Mutating a minibinder against an LRAT domain-containing protein

The starting design is a helical minibinder of 74 residues, modelled against an LRAT domain-containing protein from an Oscillospiraceae bacterium. All structures and effects described here come from computation, and none from experiment.

Target sequence: MEWVIKQPKKGDIIRTKVKFYHHYGIFVDEENIIQFGFRDNSGVDPETIEVLSTDIKTFCDGAPFETADLSVKEKLKRKSVKETVQSAQSALGQRGYNILHNNCEHFVNRCVFGEAQSSFLNNARDEIRAKLSKTKIDTK

Starting binder sequence: NEEEEAEEEKRLNRLAIRVLNYIHQAEIYGKKDKKKVKKLKKKVEKTIKKLKKIKVGPELIEIVVEMAKIVFGQ

Modelled complex:
Amino acid sequence: MEWVIKQPKKGDIIRTKVKFYHHYGIFVDEENIIQFGFRDNSGVDPETIEVLSTDIKTFCDGAPFETADLSVKEKLKRKSVKETVQSAQSALGQRGYNILHNNCEHFVNRCVFGEAQSSFLNNARDEIRAKLSKTKIDTK
Amino acid sequence: NEEEEAEEEKRLNRLAIRVLNYIHQAEIYGKKDKKKVKKLKKKVEKTIKKLKKIKVGPELIEIVVEMAKIVFGQ
Repeated sequence: MEWVIKQPKKGDIIRTKVKFYHHYGIFVDEENIIQFGFRDNSGVDPETIEVLSTDIKTFCDGAPFETADLSVKEKLKRKSVKETVQSAQSALGQRGYNILHNNCEHFVNRCVFGEAQSSFLNNARDEIRAKLSKTKIDTK
Repeated sequence: NEEEEAEEEKRLNRLAIRVLNYIHQAEIYGKKDKKKVKKLKKKVEKTIKKLKKIKVGPELIEIVVEMAKIVFGQ
């Protein structure tokens, strides 16, 4: 899938960047972004992380968001919009957040495709490398 | 054993998420409140000490430690 700056439709995956990684949600409408995350930024206890709904402004927290543009193969594999939204809505209040096995990316992929994968470690490494290269003195 | 590894994984998850949350809070407060960022740095340092004692998930520990170094200078 590719990430584009465009107005999302119901059942789309949206994401916003959080310094080293992305935060993901299911777009139902501008008042209902269903996501696996904290209700506010005071959450230091992972047991308080739950599937919750916020508006788009709260989801973005001042950053831009991107909408997933699915490939032809992904469009054929995805669940219907109705099934995706129902999956997200029925998950509200679920807990058990785990960085490696049950994070926000796993959640949205489960809602859209019925299976959970995440590239968190690889993407975080790439962002670390990108930030370190910005401080590198060019010797060539 | 498997039971000890499962408990270590839960502890890893808790501590790693805590560091990520402190990093996120530091980004929010950044230029606006240097006192809060300094307090977050101390909390991260204590949490990193605990993370380095965890016996599972070394790849996640390495990533979280590197993120903290970039944001707080260790």

The binder meets the target with its first and third helices. On helix 1, Asn13 hydrogen bonds to the backbone of target Tyr97 and Ile99, Arg14 forms a salt bridge with target Glu47, and Ile17 rests against target Pro46, Ile49, Tyr97 and Ile99. Farther along, Asn21 and Tyr22 meet the target loop running from Phe38 to Val44, and Glu27 lies beside target Lys19. On helix 3, Leu60, Ile63, Met67 and Ile70 cover a hydrophobic surface that includes target Phe20, Ile99, Leu100, Leu121, Ile128 and Leu132, while Glu59 pairs with target Arg125.

Each mutant is made from the best design so far, called the reference, and compared with it. The starting design is the first reference.

1. As far as binding the target goes, N13V is predicted to be strongly detrimental. In the reference, Asn13 on binder helix 1 hydrogen bonds to the backbone of target Tyr97 and Ile99 and leans on Asn98. The mutant has no reliable docked structure. Valine's side chain cannot make hydrogen bonds, so the likely cost is a lost polar anchor on this loop. Asn13 stays.

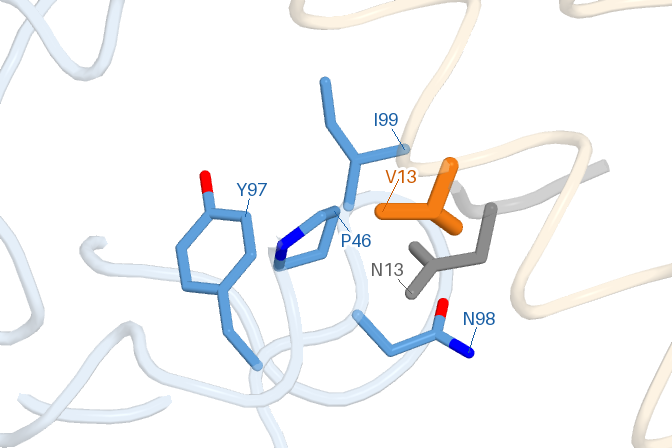
N13V near target Pro46, Tyr97, Asn98 and Ile99, with the old side chain in gray, the new one in orange and target residues in blue. Throughout, dashed lines are the polar contacts of just the one model drawn; the text follows the consensus of the predictions, so the two can differ.

2. As a result of E27Y, predicted affinity decreases sharply. Tyrosine lies against target Lys19 as the binder's Glu27 did, but the binder shifts. Its Asn21 gains a contact with target Ser42, while its Ile17 loses target Ile49 and its Val71 loses Lys19. A bulky neutral ring may suit the lysine's surroundings less well than an acid does. The mutation is dropped.

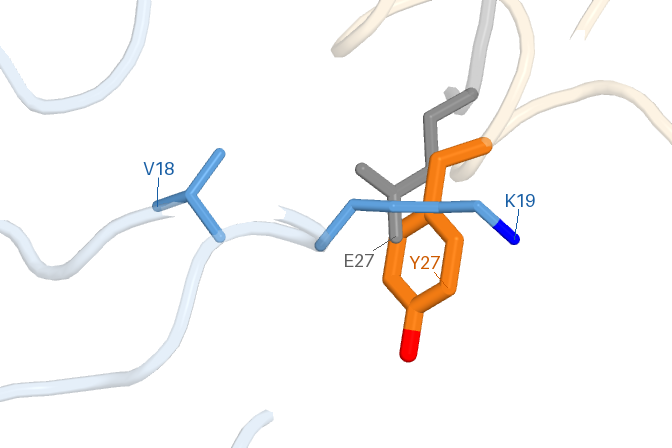
E27Y beside target Val18 and Lys19.

3. When you put R14N into the binder, computed affinity for the target roughly holds. Arg14 on helix 1 rests on target Pro46 and forms a salt bridge with Glu47, whereas asparagine only grazes Pro46. The ion pair apparently adds little, as is common where water competes for the charges. With no gain, the reference stands.

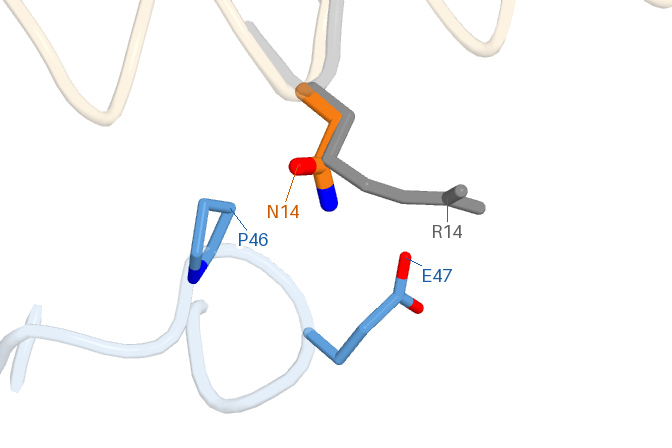
R14N beside target Pro46 and Glu47.

4. The A16F mutant is expected to bind much less strongly. Ala16 on binder helix 1 only brushes target Ile99, which might suggest a gap to fill. With phenylalanine there, however, the binder cannot be placed with confidence. The space is probably too tight for a ring, and alanine is kept.

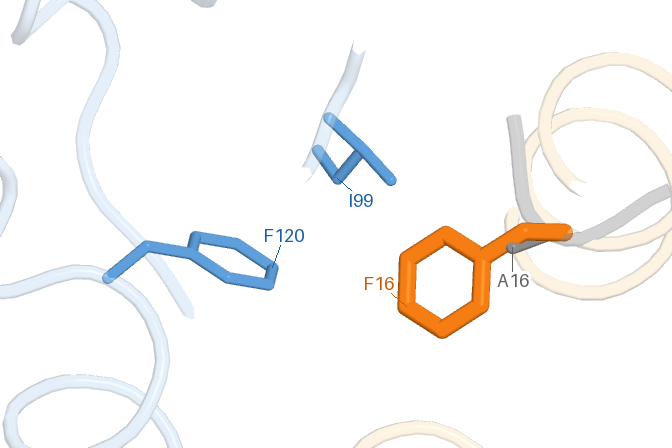
A16F near target Ile99 and Phe120.

5. With I28V, the modelled hold of the binder on the target is essentially unchanged. Ile28 on helix 1 makes glancing contact with target Asn41 and Asp61, and valine keeps only the one with Asp61. Binder His24 also slips off target Val18. These peripheral contacts seem to carry little weight, and the reference remains as it is.

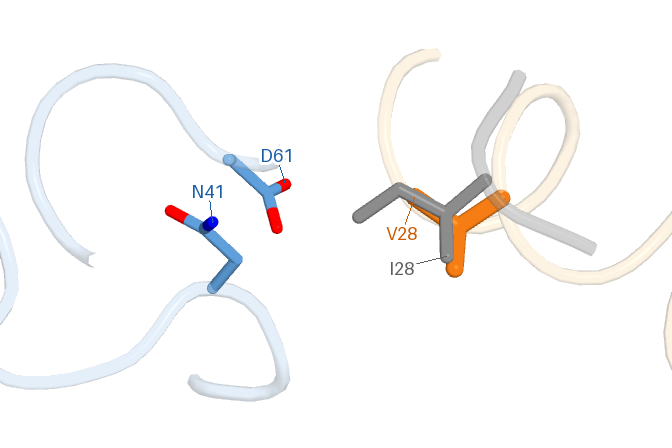
I28V near target Asn41 and Asp61.

6. The prediction for the I63K mutant is that it binds the target worse. Ile63 on binder helix 3 nestles against target Leu121, Arg125 and Ile128. Lysine keeps only the contact with Arg125, bringing like charges together. Lost hydrophobic packing and repulsion probably both contribute, and the mutation is set aside.

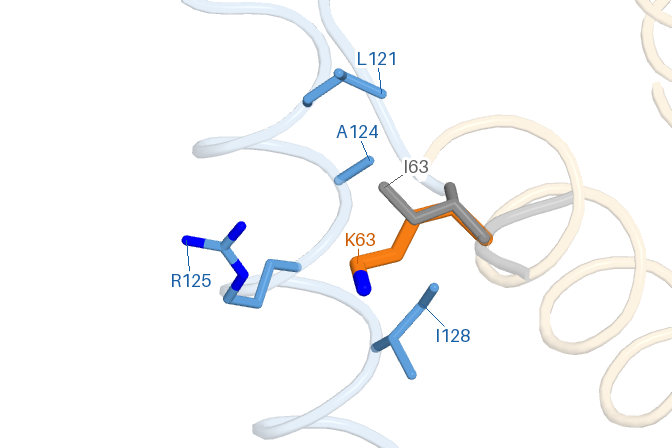
I63K with target Leu121, Ala124, Arg125 and Ile128.

7. For target binding, I70A is computed to be detrimental. Ile70 on binder helix 3 spans target Phe20, Ile128 and Leu132, but alanine reaches only Phe20. Binder Ile23 also loses its contact with Phe20, and a new hydrogen bond from binder Glu9 to target His101 does not make up the difference. This greasy patch appears to need a larger side chain, so Ile70 is retained.

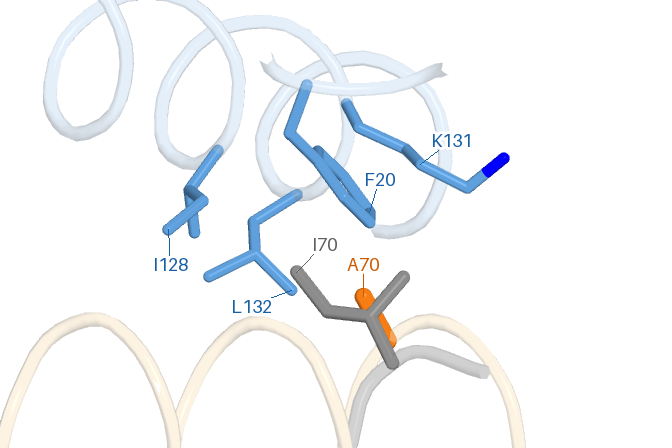
I70A with target Phe20, Ile128, Lys131 and Leu132.

8. E27M causes a steep decrease in predicted affinity. The binder's Glu27 sits against target Lys19, and the methionine mutant yields no trustworthy complex to inspect. Methionine is flexible and slimmer than tyrosine, so ring bulk cannot account for both results. What the two mutants share is the loss of the negative charge. Glu27 is kept.

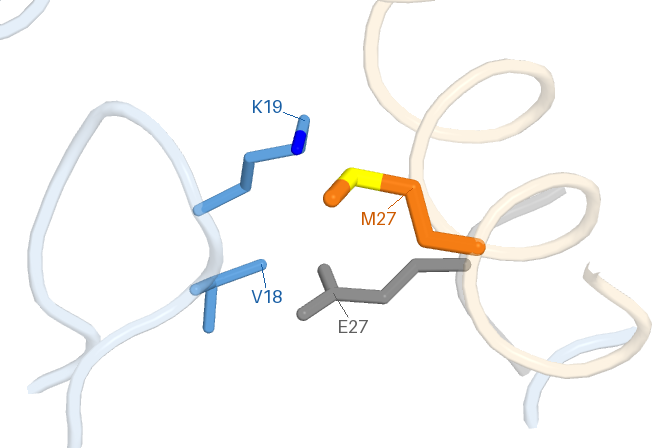
E27M laid onto the earlier design's pose, beside target Val18 and Lys19.

9. Put E59D into the binder, and predicted affinity stays about level. The shorter acid on helix 3 keeps the salt bridge to target Arg125 but gives up the contact with Leu121. Meanwhile, binder Ile63 picks up target Ala124, and binder Glu9 hydrogen bonds to target His101. Either acid seems able to serve here, and the reference is unchanged.

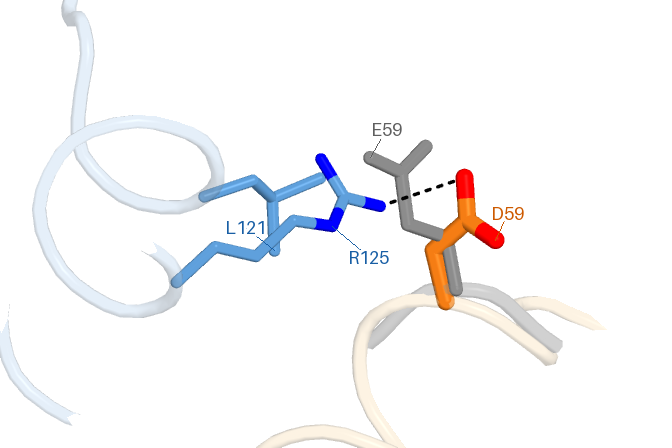
E59D beside target Leu121 and Arg125.

10. The R14P mutant probably binds far less strongly, going by the model, which finds no convincing pose for it. The binder's Arg14 contacts with target Pro46 and Glu47 are an unlikely explanation, since R14N largely gives them up at no clear cost. Proline lacks the backbone NH that a helix needs, and it may distort helix 1 right beside Asn13. It is not adopted.

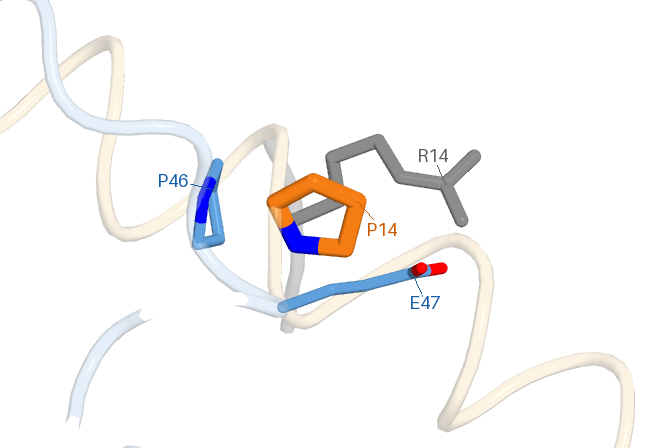
R14P beside target Pro46 and Glu47.

11. With E27D, the binder's computed grip on the target is about the same. Aspartate stays against target Lys19 and forms a salt bridge with it. Set beside the tyrosine and methionine mutants, this suggests that charge matters more than exact length at binder position 27. It brings no advantage, so the reference keeps glutamate.

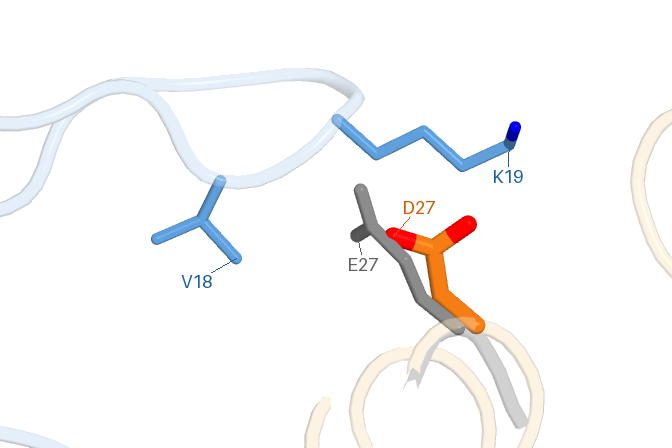
E27D beside target Val18 and Lys19.

12. For the R18Y mutant, the forecast is that it binds the target better. Arg18 on binder helix 1 hardly reaches target Val44, whereas tyrosine lies across Val44, Asp45 and Pro46, where a target loop runs into a helix. A broad, flat ring is well suited to covering valine and proline, and the extra buried surface plausibly explains the gain. R18Y is carried forward as the new reference.

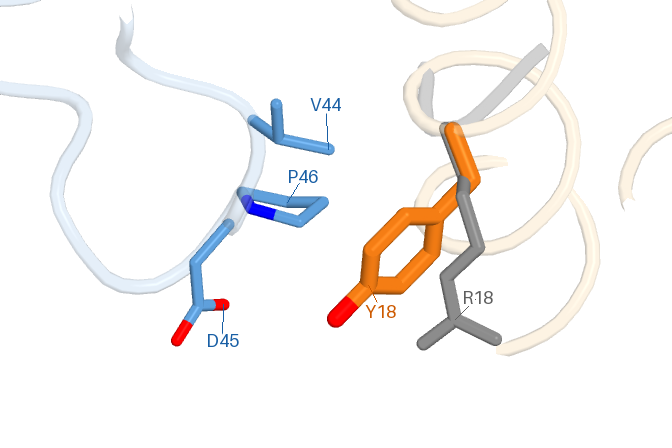
R18Y with target Val44, Asp45 and Pro46.

13. In terms of predicted binding, E27R is detrimental. In the current reference, binder Glu27 forms a salt bridge with target Lys19. Arginine still touches Lys19, but it loses the bridge and comes close to the positive charge of target Arg39. Binder Asn21 trades target Phe38 for Asn41, binder His24 meets target Asp40, and binder Tyr18 lets go of target Val44 and Asp45. The result again points to a preference for an acid, though charge alone does not explain why the neutral replacements cost more in the earlier background. Glu27 stays.

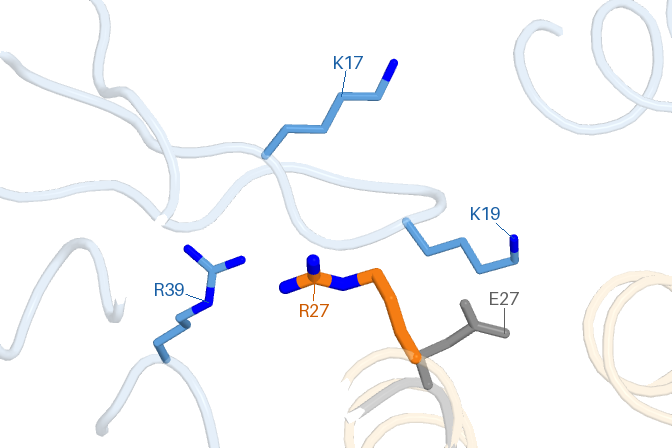
E27R near target Lys17, Lys19 and Arg39.

14. As a result of L60V, modelled affinity drops heavily. Leu60 on binder helix 3 fits against target Ile99, Leu100 and Leu121, bridging a loop and a helix. No dependable binding mode emerges for the mutant. Valine is also hydrophobic, but it is shorter and less at home in a helix, so reach and shape probably matter here. Leucine is retained.

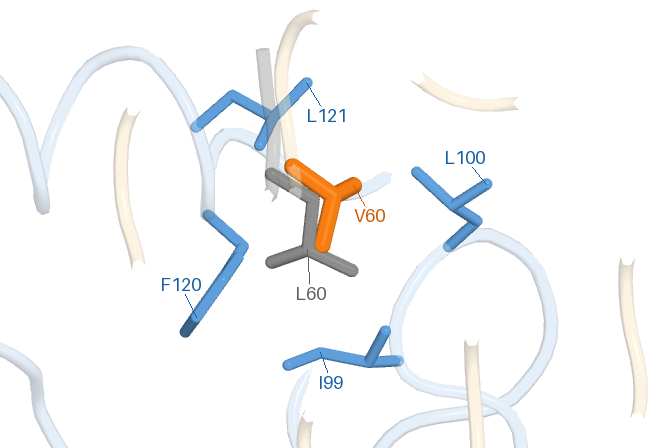
L60V with target Ile99, Leu100, Phe120 and Leu121.

15. When Y18D goes into the binder, expected affinity for the target falls. The tyrosine's contacts with target Val44, Asp45 and Pro46 vanish, and aspartate makes no lasting ones of its own. Binder Asn21 moves from target Phe38 to Asn41 and Ser42, and binder His24 exchanges target Val18 for a hydrogen bond to Asp40. A short, charged side chain seems unable to cover the surface that the ring did. Tyr18 stays.

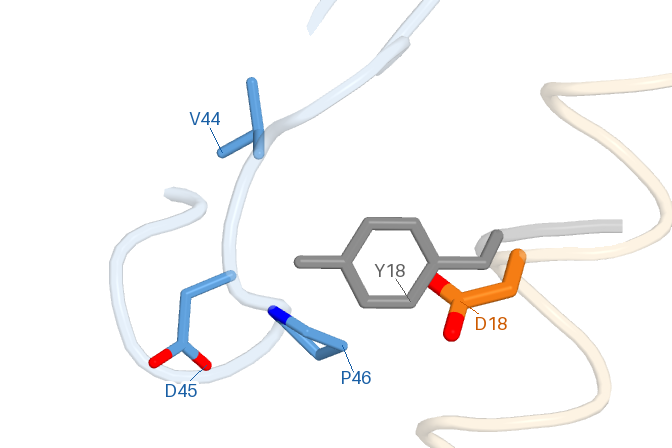
Y18D with target Val44, Asp45 and Pro46.

16. The I63K mutant, now made in the R18Y background, is predicted to bind much less strongly. Binder Ile63 rests on target Leu121 in this reference, and lysine finds no stable partner. Helix 1 is affected too: Tyr18 loses target Val44 and Asp45, Asn21 leaves target Phe38 for Asn41 and Ser42, and Gln25 meets Ser42. Lysine fares poorly in both backgrounds, which suggests that this site needs hydrophobic packing. The reference keeps isoleucine.

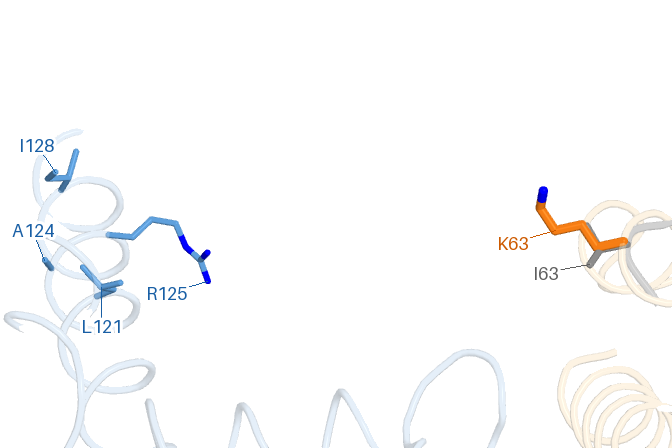
I63K in the R18Y background, with target Leu121, Ala124, Arg125 and Ile128.

17. With Y18I, the binder's predicted hold on the target loosens. Isoleucine keeps the contact with target Pro46 but misses Val44 and Asp45. Hydrophobicity alone therefore seems insufficient at binder position 18. Of arginine, aspartate, isoleucine and tyrosine, only the ring covers the whole stretch, and it remains in the reference.

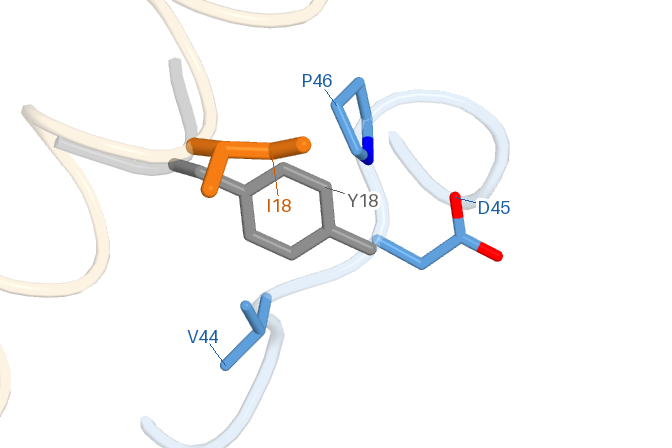
Y18I with target Val44, Asp45 and Pro46.

18. The computed verdict on the E66W mutant is that it binds the target far worse. Glu66 on binder helix 3 leans on target Ile128, and with tryptophan the complex can no longer be modelled with confidence. The large ring may crowd the target helix, but the contacts do not establish a cause. The mutation is discarded.

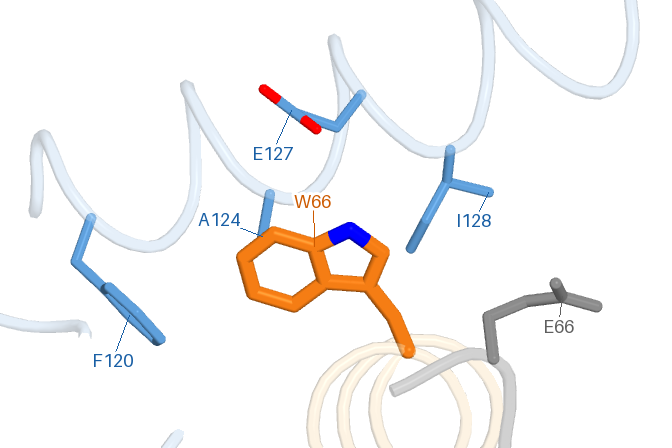
E66W near target Phe120, Ala124, Glu127 and Ile128.

19. As far as binding the target goes, N21R is predicted to be strongly beneficial. In the reference, Asn21 on binder helix 1 touches target Phe38 and hydrogen bonds to the backbone of Val44. Arginine lies against both Phe38 and Val44 and hydrogen bonds to the backbone of Asn41 and Gly43. Binder Gln25 joins in, bonding to the backbone of target Ser42 and touching Val44, while binder His24 loses target Val18. Arginine's long stem can pack while its tip donates hydrogen bonds to backbone carbonyls, a combination that likely suits this loop. N21R is carried forward.

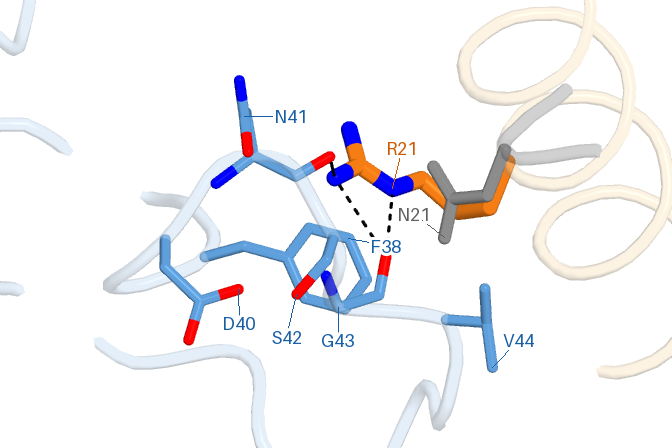
N21R with target Phe38, Asp40, Asn41, Ser42, Gly43 and Val44.

The best design overall is R18Y/N21R. Its interface is modelled with confidence, and it is predicted to bind far better than the starting design.

Final binder sequence: NEEEEAEEEKRLNRLAIYVLRYIHQAEIYGKKDKKKVKKLKKKVEKTIKKLKKIKVGPELIEIVVEMAKIVFGQ

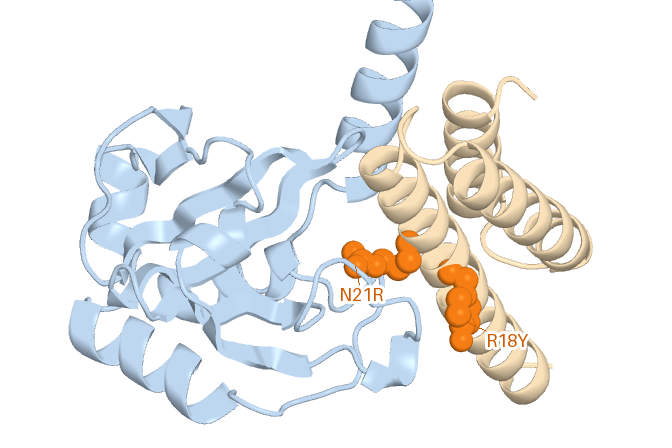
The whole final complex, with the target in pale blue, the binder in pale orange and the side chains that differ from the start as orange spheres.

On helix 1, the predictions favor a binder that engages the target from Phe38 to Pro46. That means an aromatic ring at binder position 18 to cover target Val44, Asp45 and Pro46, and a long hydrogen bond donor, arginine, at position 21 to reach the loop's backbone. They also favor keeping Asn13 to bond with the backbone of target Tyr97 and Ile99, a small residue at position 16, and an acid at position 27 beside target Lys19.

On helix 3, the predictions favor full-sized aliphatic side chains: Leu60 against target Ile99, Leu100 and Leu121, Ile63 against target Leu121 and Ile128, and Ile70 against target Phe20, Ile128 and Leu132. There is some latitude elsewhere in the binder, with asparagine tolerated at 14, valine at 28 and aspartate at 59. The changes to avoid, on these predictions, are shrinking the hydrophobic anchors, placing positive charge at 27 or 63, removing the acid at 27, putting large rings at 16 or 66, and interrupting helix 1 with proline.